The target was the BppU N-terminal domain-containing protein.

Target sequence: METFIIRQGDTAPAIRATLRDRSGVAIPLEDAFIEFRMRDRDGNLLIRDSAGTDPDEVGVVIYEWQPGDTDRAGVFRSEWQVTYPDGGIETFPNMGYLTVYVIDDVMRSDDE

Starting binder: NKTPDELAEDRMEAHFDNDPEGKRKLLDAMDNGTSYSFTSDDFDFYYYFHKDGDELTPRAFAVPR

Predicted structure:
Amino acid sequence: METFIIRQGDTAPAIRATLRDRSGVAIPLEDAFIEFRMRDRDGNLLIRDSAGTDPDEVGVVIYEWQPGDTDRAGVFRSEWQVTYPDGGIETFPNMGYLTVYVIDDVMRSDDE
Amino acid sequence: NKTPDELAEDRMEAHFDNDPEGKRKLLDAMDNGTSYSFTSDDFDFYYYFHKDGDELTPRAFAVPR
């Protein structure tokens, strides 16, 4: 299980991944459209938004958290969808998902 | 009928829900760019927070035992 971790309410760090083919080679993303999706574990879609790439790193996608995106603590499931210039569509990871853990960092005595 | 990833999610959530000190240690590792780990019956969990200049890269892995 691969997991991204962020504090509840933070918009940094951005979620960043290198997309790789089945041989482990980073995917060229020139002129591709990238979408980031995040769901709760019941399958409810919480985020579906456009994402960027890193111009200096082949295969790197970046989603900048928007206000409100990390307001609910818990364990979530995410994926990237790539639409290539030729209209081909691919979802990453090809199998499974990237886990996102949004941490509530305060455990006080009033938390019983 | 859960997949290994789904089981690992359950173990991670349960661990940190039941161990506030473990959660604080994870957050300290995240702040300091260090590591945290714990073990469940069926997985070893590793959390690495690599700093690259001002950018922190949080990565976590569950490895079946």
């Amino acid at each position: 299980m691969e997991t991204f971790i962020i504090r509840q309410g933070d918009t940094a760090p951005a979620i960043r991944a290198t997309l790789r083919d089945r041989s482990g080679v980073a995917i060229p993303l020139e002129d591709a459209f990238i979408e980031f999706r995040m769901r709760d574990r019941d399958g409810n879609l919480l985020i579906r938004d456009s994402a960027g790439t890193d111009p200096d790193e082949v295969g790197v996608v970046i989603y900048e958290w928007q206000p409100g995106d990390t307001d609910r603590a818990g364990v979530f499931r995410s994926e990237w969808q790539v639409t290539y210039p030729d209209g081909g569509i691919e979802t990453f990871p090809n199998m499974g998902y990237l886990t996102v853990y949004v941490i509530d960092d305060v455990m006080r005595s009033d938390d019983e | 009928n859960k997949t290994p990833d789904e089981l690992a999610e359950d173990r991670m959530e349960a661990h940190f829900d039941n161990d506030p000190e473990g959660k604080r240690k994870l957050l300290d590792a995240m702040d300091n760019g260090t590591s945290y780990s714990f073990t469940s019956d069926d997985f070893d969990f590793y959390y690495y927070f690599h700093k690259d200049g001002d950018e922190l890269t949080p990565r976590a892995f569950a490895v079946p035992r």

Every structure and binding outcome below was predicted by computer, and nothing was measured.

The first mutant paired K23Y and R24M in the binder's second helix. Lys23 lay against target Ile103 and hydrogen-bonded to the backbone of target Asp104, while Arg24 only grazed target Met107. The pair made predicted binding much weaker. Tyr23 kept the lysine's contacts, Met24 found no lasting partner, and binder Glu9, Glu13 and Leu27 each lost some packing. Removing positive charge near the target's acidic Asp104 and Asp105 may have hurt.

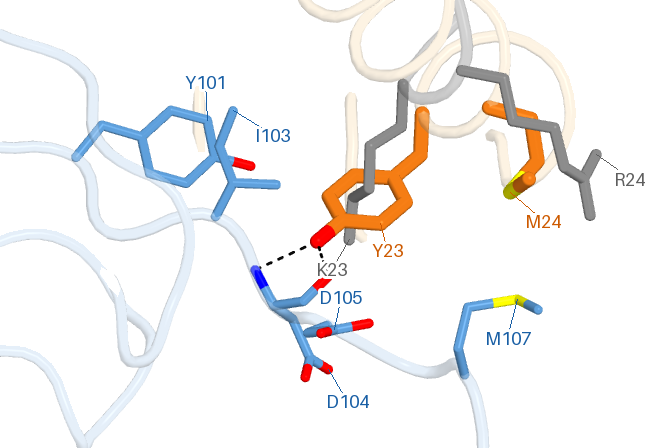
K23Y and R24M near target Ile103, Asp104 and Met107, with old side chains gray, new ones orange and target residues blue. Throughout, dashed lines are the polar contacts of just the one model drawn; the discussion ignores those that don't recur across predictions.

Next came D10S in the first helix and A60I in the third strand. Asp10 formed a salt bridge with target Arg41, and Ala60 sat against target Thr3, their backbones hydrogen-bonded. Here's what the substitutions did to this binder: they sharply lowered its computed affinity. Ser10 managed only a hydrogen bond to Arg41, and Ile60 touched target Thr3 and Ile5 but lost the backbone bond. Either the missing charge or disturbed strand pairing could have been responsible.

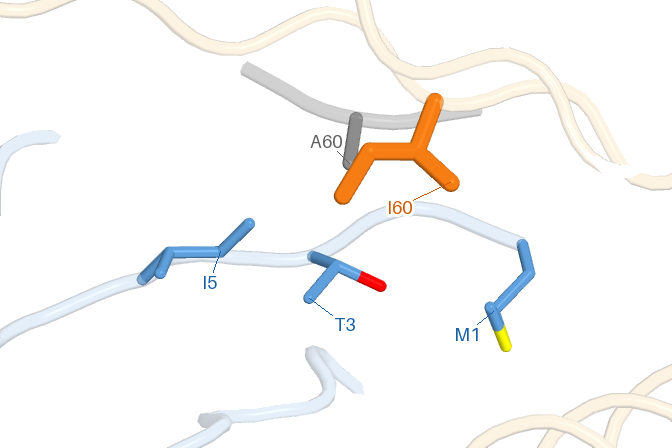
A60I beside target Met1, Thr3 and Ile5.

M30D replaced a second-helix methionine that rested on target Ile5 and Arg7. Engineered into the parent sequence, it greatly loosened modelled binding. The binder could no longer be placed reliably on the target. A charged carboxylate is costly to strip of water, so aspartate was probably a poor cover for the hydrophobic Ile5.

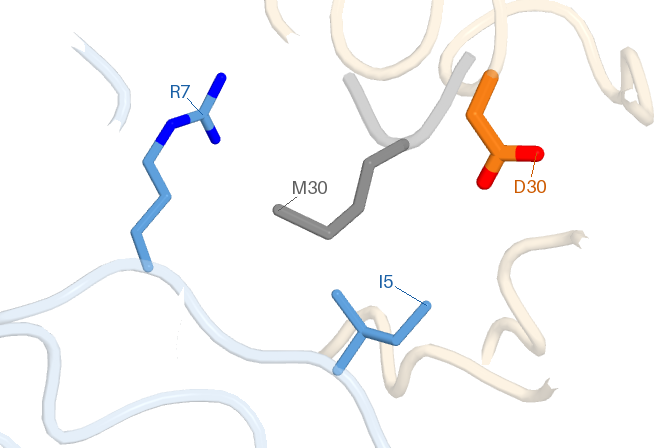
M30D laid onto the parent's pose, with target Ile5 and Arg7.

E9R and D10R reversed neighboring charges in the first helix. Glu9 formed a salt bridge with target Arg77, hydrogen-bonded to target Tyr97 and touched target Met1 and Val75, while Asp10 paired with target Arg41. The model returned severely impaired binding. No trustworthy arrangement of the complex emerged, plausibly because the new arginines repelled those on the target.

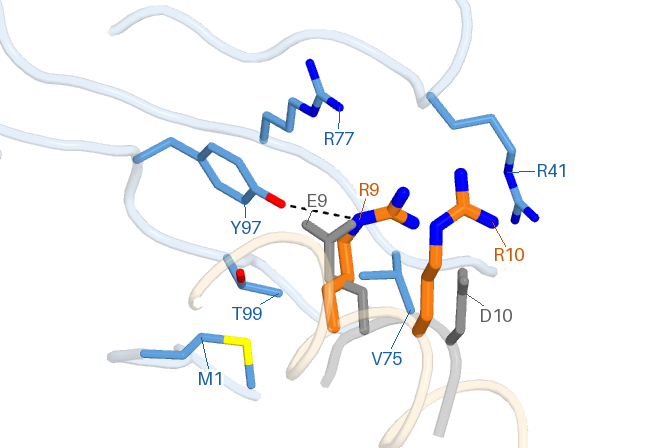
E9R and D10R with target Arg41, Val75, Arg77 and Tyr97.

E9A trimmed that same glutamate, alongside P58S, which replaced a third-strand proline lying against target Phe4. Together they left predicted binding about the same, and the parent sequence was retained. Ala9 only brushed the target, and Ser58 had no consistent contact. Despite its many partners, Glu9 seemed dispensable, unless the serine made up for its loss.

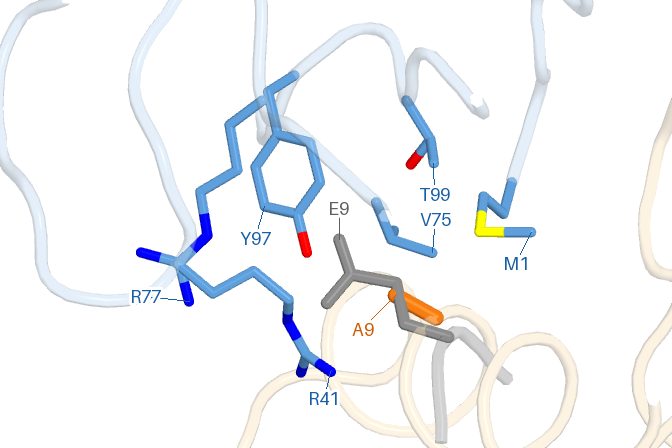
E9A among target Met1, Arg41, Val75, Arg77 and Tyr97.

N18S in the first helix and H50D in the second strand changed residues with no regular hold on the target. This combination raised the expected affinity, and the mutant became the parent sequence. Neither new residue engaged the target, and binder Ala62 stopped packing against target Met1, so the contacts did not explain the gain.

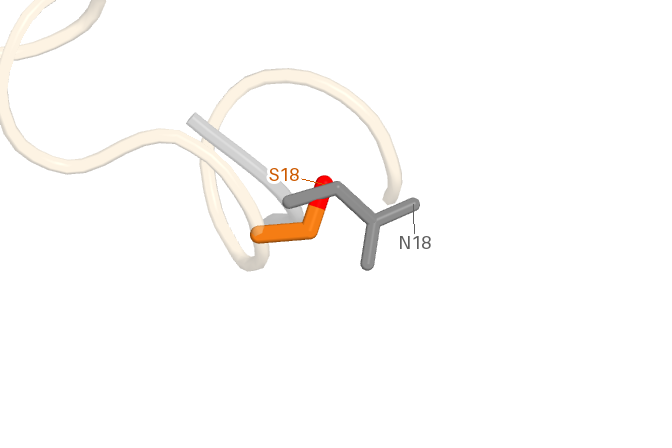
N18S, with no target residue close enough to draw.

Y48F removed the hydroxyl from a second-strand tyrosine that had no stable partner on the target. Built into the new parent sequence, it loosened predicted binding. Phe48 also stayed out of the interface, but the salt bridge from binder Arg59 to target Glu2 disappeared. The hydroxyl may have helped position the binder's sheet.

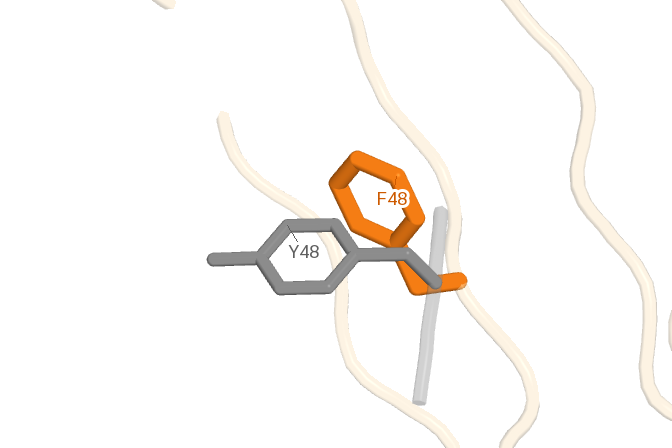
Y48F, with no target residue near enough to show.

G22A added a methyl group in the second helix, where the glycine made no sustained target contact. The model reported essentially unaltered binding, and the substitution was not kept. Ala22 remained off the interface, while binder Ala62 regained its contact with target Met1. The position apparently had room for a small side chain.

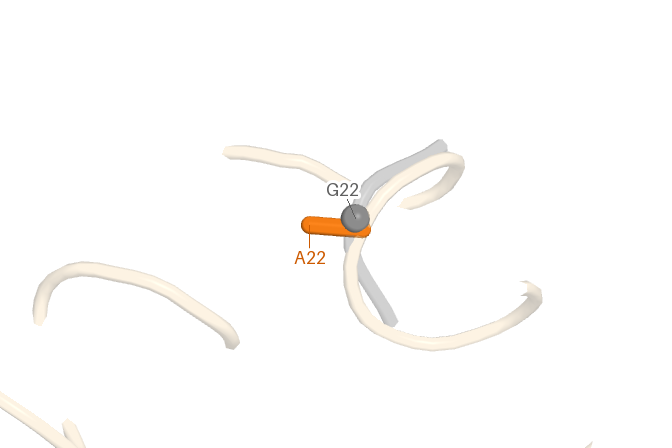
G22A, with no target residue within drawing range.

P58Q revisited the third-strand proline, which in the current parent no longer touched the target consistently. It made predicted binding much stronger and joined N18S and H50D in the parent sequence. Gln58 lay against target Phe4 and Ile5 and hydrogen-bonded to the Ile5 backbone. Elsewhere, binder Asp5 and Phe45 gained contacts with target Met1, as did binder Glu9 with target Arg77. Glutamine probably offered both the reach and the hydrogen bonding to secure this end of the strand. The shorter serine, tried earlier with E9A, had formed no such link.

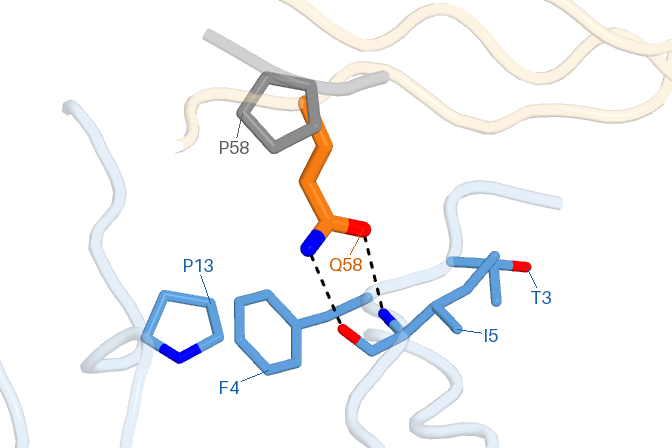
P58Q beside target Thr3, Phe4, Ile5 and Pro13.

A8I and D17Y both enlarged first-helix residues. Ala8 nestled against target Met1, whereas Asp17 had no persistent target contact. Here's what they did to the computed affinity: they lowered it steeply. Ile8 still touched Met1, and Tyr17 found no partner. Binder Asp5 lost its hydrogen bond to the Met1 backbone, and binder Glu9 traded contacts with target Met1 and Thr99 for target Arg41. Crowding at position 8 may have shifted the helix, though D17Y could have contributed.

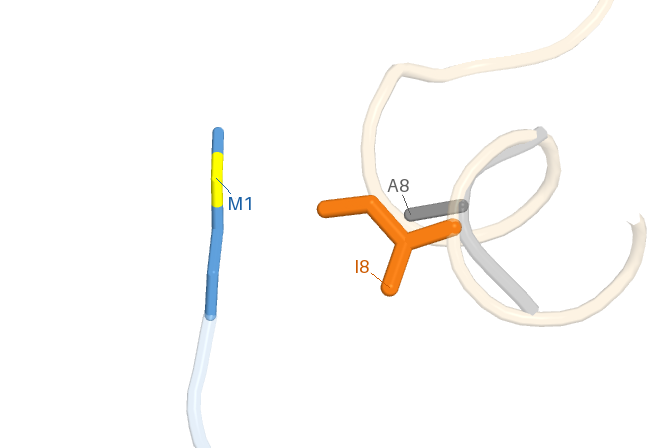
A8I next to target Met1.

L26R put a charge in place of a second-helix leucine that lay across target Ile5 and Ile103. Introduced into the parent sequence, it drastically loosened modelled binding. The prediction gave no dependable placement for the binder, most likely because arginine could not be buried comfortably against those isoleucines.

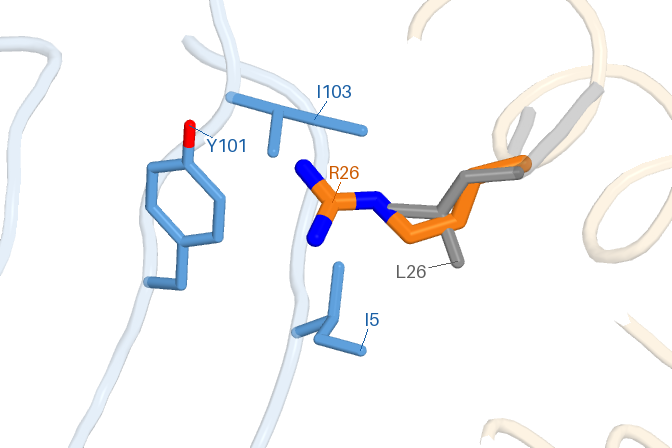
L26R with target Ile5, Tyr101 and Ile103.

F61L shrank a third-strand residue that only skimmed target Met1 and Glu2. The model's verdict was impaired binding. Leu61 still grazed Met1, but binder Phe45 lost its contact there, and the backbone bond between binder Ala60 and target Thr3 vanished. The ring perhaps mattered more for keeping the strand aligned than for touching the target.

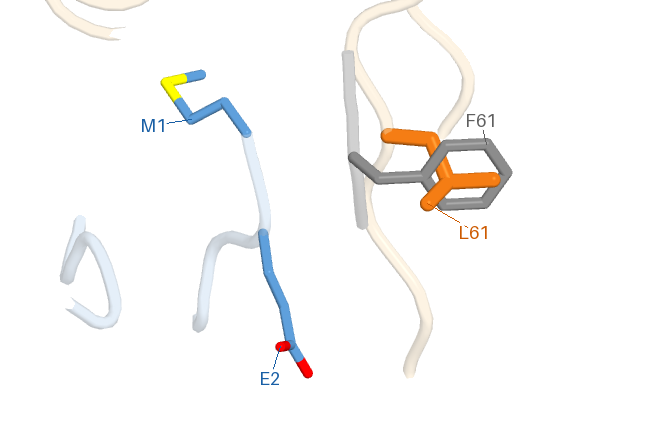
F61L near target Met1 and Glu2.

A8L again enlarged the alanine against target Met1, this time with L56F at a third-strand leucine in faint contact with target Pro13. The two made predicted binding far weaker. Leu8 reached target Met1 and Thr99, and Phe56 settled onto Pro13. However, binder Asp5 let go of Met1, and binder Glu6 lost its salt bridge to target Arg77. As in the A8I mutant, binder Glu9 picked up target Arg41, again suggesting a displaced helix, although neither substitution was tested alone.

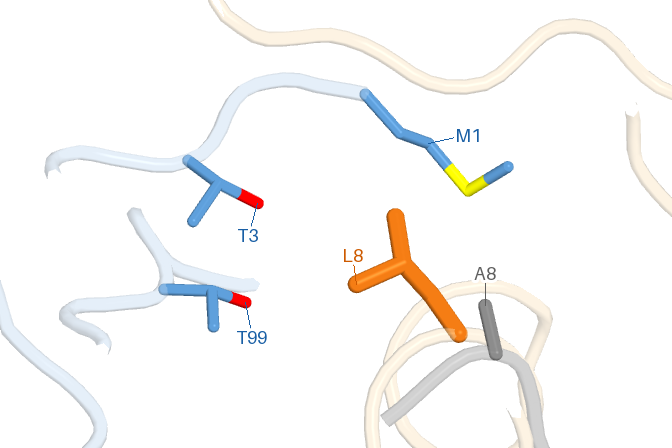
A8L beside target Met1, Thr3 and Thr99.

D5L was then combined with F49V. Asp5, in the first helix, touched target Met1 and hydrogen-bonded to its backbone, while Phe49, in the second strand, lightly brushed target Ile5. These substitutions cut the expected affinity heavily. Leu5 leaned on target Met1 and Tyr97 without the hydrogen bond, and Val49 had no lasting target contact. Binder Phe45 also came away from Met1. The cost may have come from the lost bond, a gap in the binder's own packing, or both.

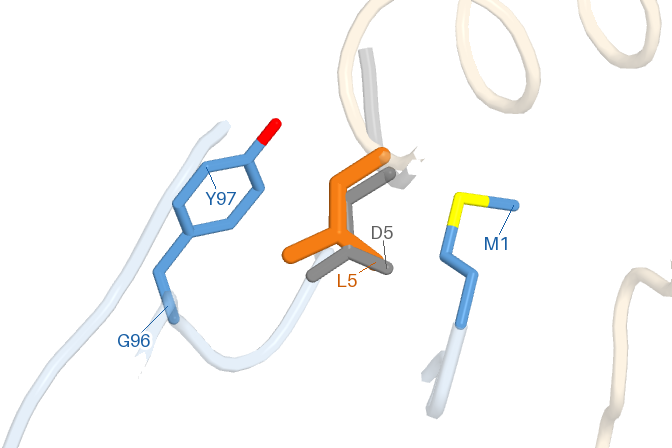
D5L near target Met1, Gly96 and Tyr97.

F61G and A62M altered adjacent third-strand positions. Phe61 glanced off target Met1 and Glu2, and Ala62 rested on Met1 with a hydrogen bond between their backbones. Placed in the parent sequence, the pair loosened computed binding. Met62 preserved the alanine's contacts, and Gly61 made only marginal ones, but binder Asp5 lost its bond to Met1 and binder Glu9 its bond to target Thr99. Given the F61L result, losing the ring was a plausible cause.

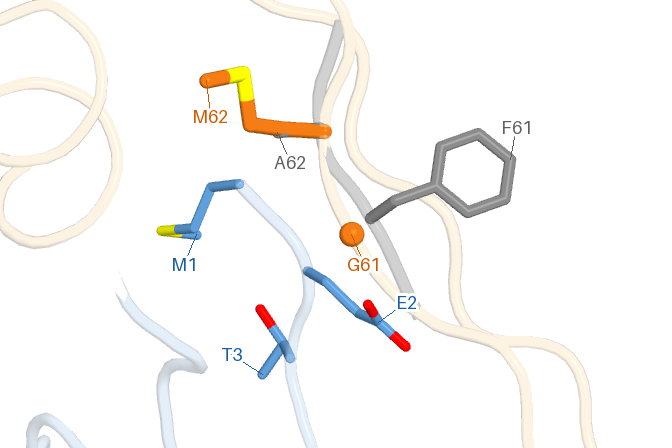
A62M and F61G alongside target Met1, Glu2 and Thr3.

E6R flipped the charge of the first-helix glutamate that formed a salt bridge with target Arg77. The model indicated impaired binding. Arg6 lay against Arg77, and binder Glu9 lost its hydrogen bond to target Thr99. Swapping an attraction for a repulsion was the likely reason.

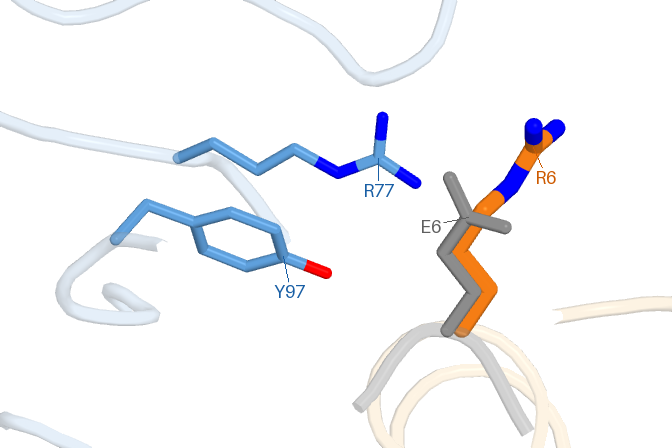
E6R next to target Arg77 and Tyr97.

D5L returned, now with L27N in the second helix. Asp5 held the backbone of target Met1, and Leu27 fitted among target Arg7, Ile103 and Asp105. The combination made predicted binding weaker. Leu5 touched target Met1, Gly96 and Tyr97 but again lacked the backbone bond. Asn27 hydrogen-bonded to Arg7 while giving up the leucine's packing, and binder Leu26 slipped off target Ile5. The new polar contacts apparently did not repay those losses.

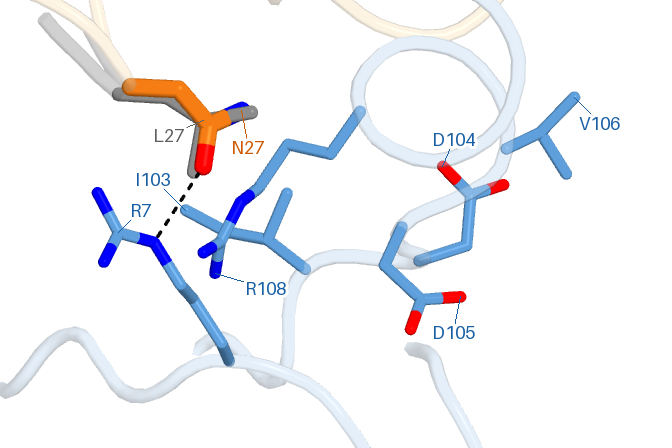
L27N among target Arg7, Ile103, Asp104 and Asp105.

A8K and A62E placed charges at alanines that both touched target Met1, one from the first helix and one from the third strand. Here's what they did to this binder: they greatly lowered its modelled affinity. Both new residues still reached Met1, and Glu62 hydrogen-bonded to its backbone, but the backbone-to-backbone pairing at binder positions 60 and 62 was gone. Long, charged side chains around the methionine may have pried the strands apart.

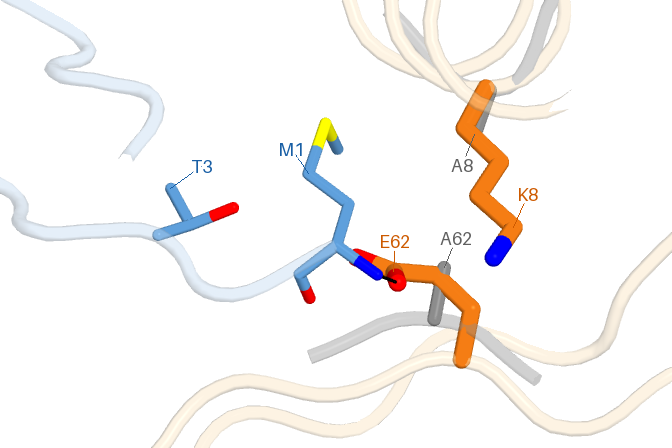
A62E and A8K beside target Met1 and Thr3.

The best design overall carried N18S, H50D and P58Q. It had a confidently modelled interface and was predicted to bind far better than the starting binder.

Final binder: NKTPDELAEDRMEAHFDSDPEGKRKLLDAMDNGTSYSFTSDDFDFYYYFDKDGDELTQRAFAVPR

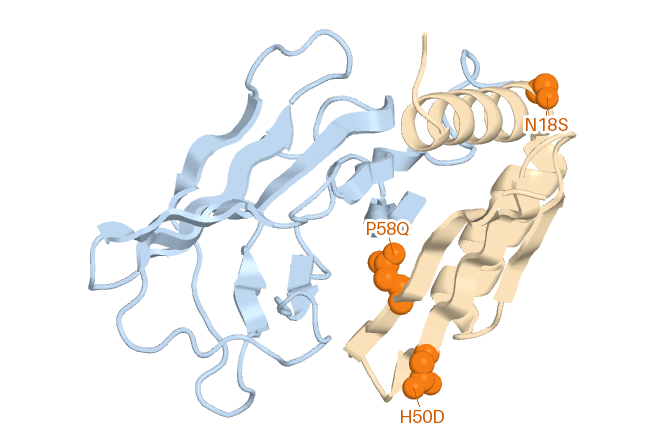
The final complex, with the target pale blue, the binder pale orange and the side chains from N18S, H50D and P58Q as orange spheres.

Taken together, the predictions favored a binder that paired a strand with the target's N-terminal strand. Binder Ala60 and Ala62 bonded to the backbones of target Thr3 and Met1, and Gln58, the clearest single gain, extended the hold to target Ile5. Hydrophobic side chains covered the adjoining surface: binder Met12 and Phe16 at target Tyr101, and binder Leu26, Leu27, Met30 and Tyr47 over the patch formed by target Ile5 and Ile103.

The favored design also matched charges. Binder Glu6 and the seemingly replaceable Glu9 faced target Arg77, binder Asp10 and Glu13 faced target Arg41, and binder Asp31 faced target Arg7. Binder Lys23 and Arg59 met target Asp104 and Glu2. Around target Met1, the predictions leaned toward a hydrogen-bonding aspartate at binder position 5 and a small alanine at position 8, though that evidence came only from double mutants.

The predictions argued against charges at binder positions 26 and 30, arginines opposite the target's arginines, and added bulk that bought packing at the expense of backbone hydrogen bonds. They also favored keeping binder Tyr48, Phe61 and the Ser18 and Asp50 pair, even though those residues had little or no direct contact with the target.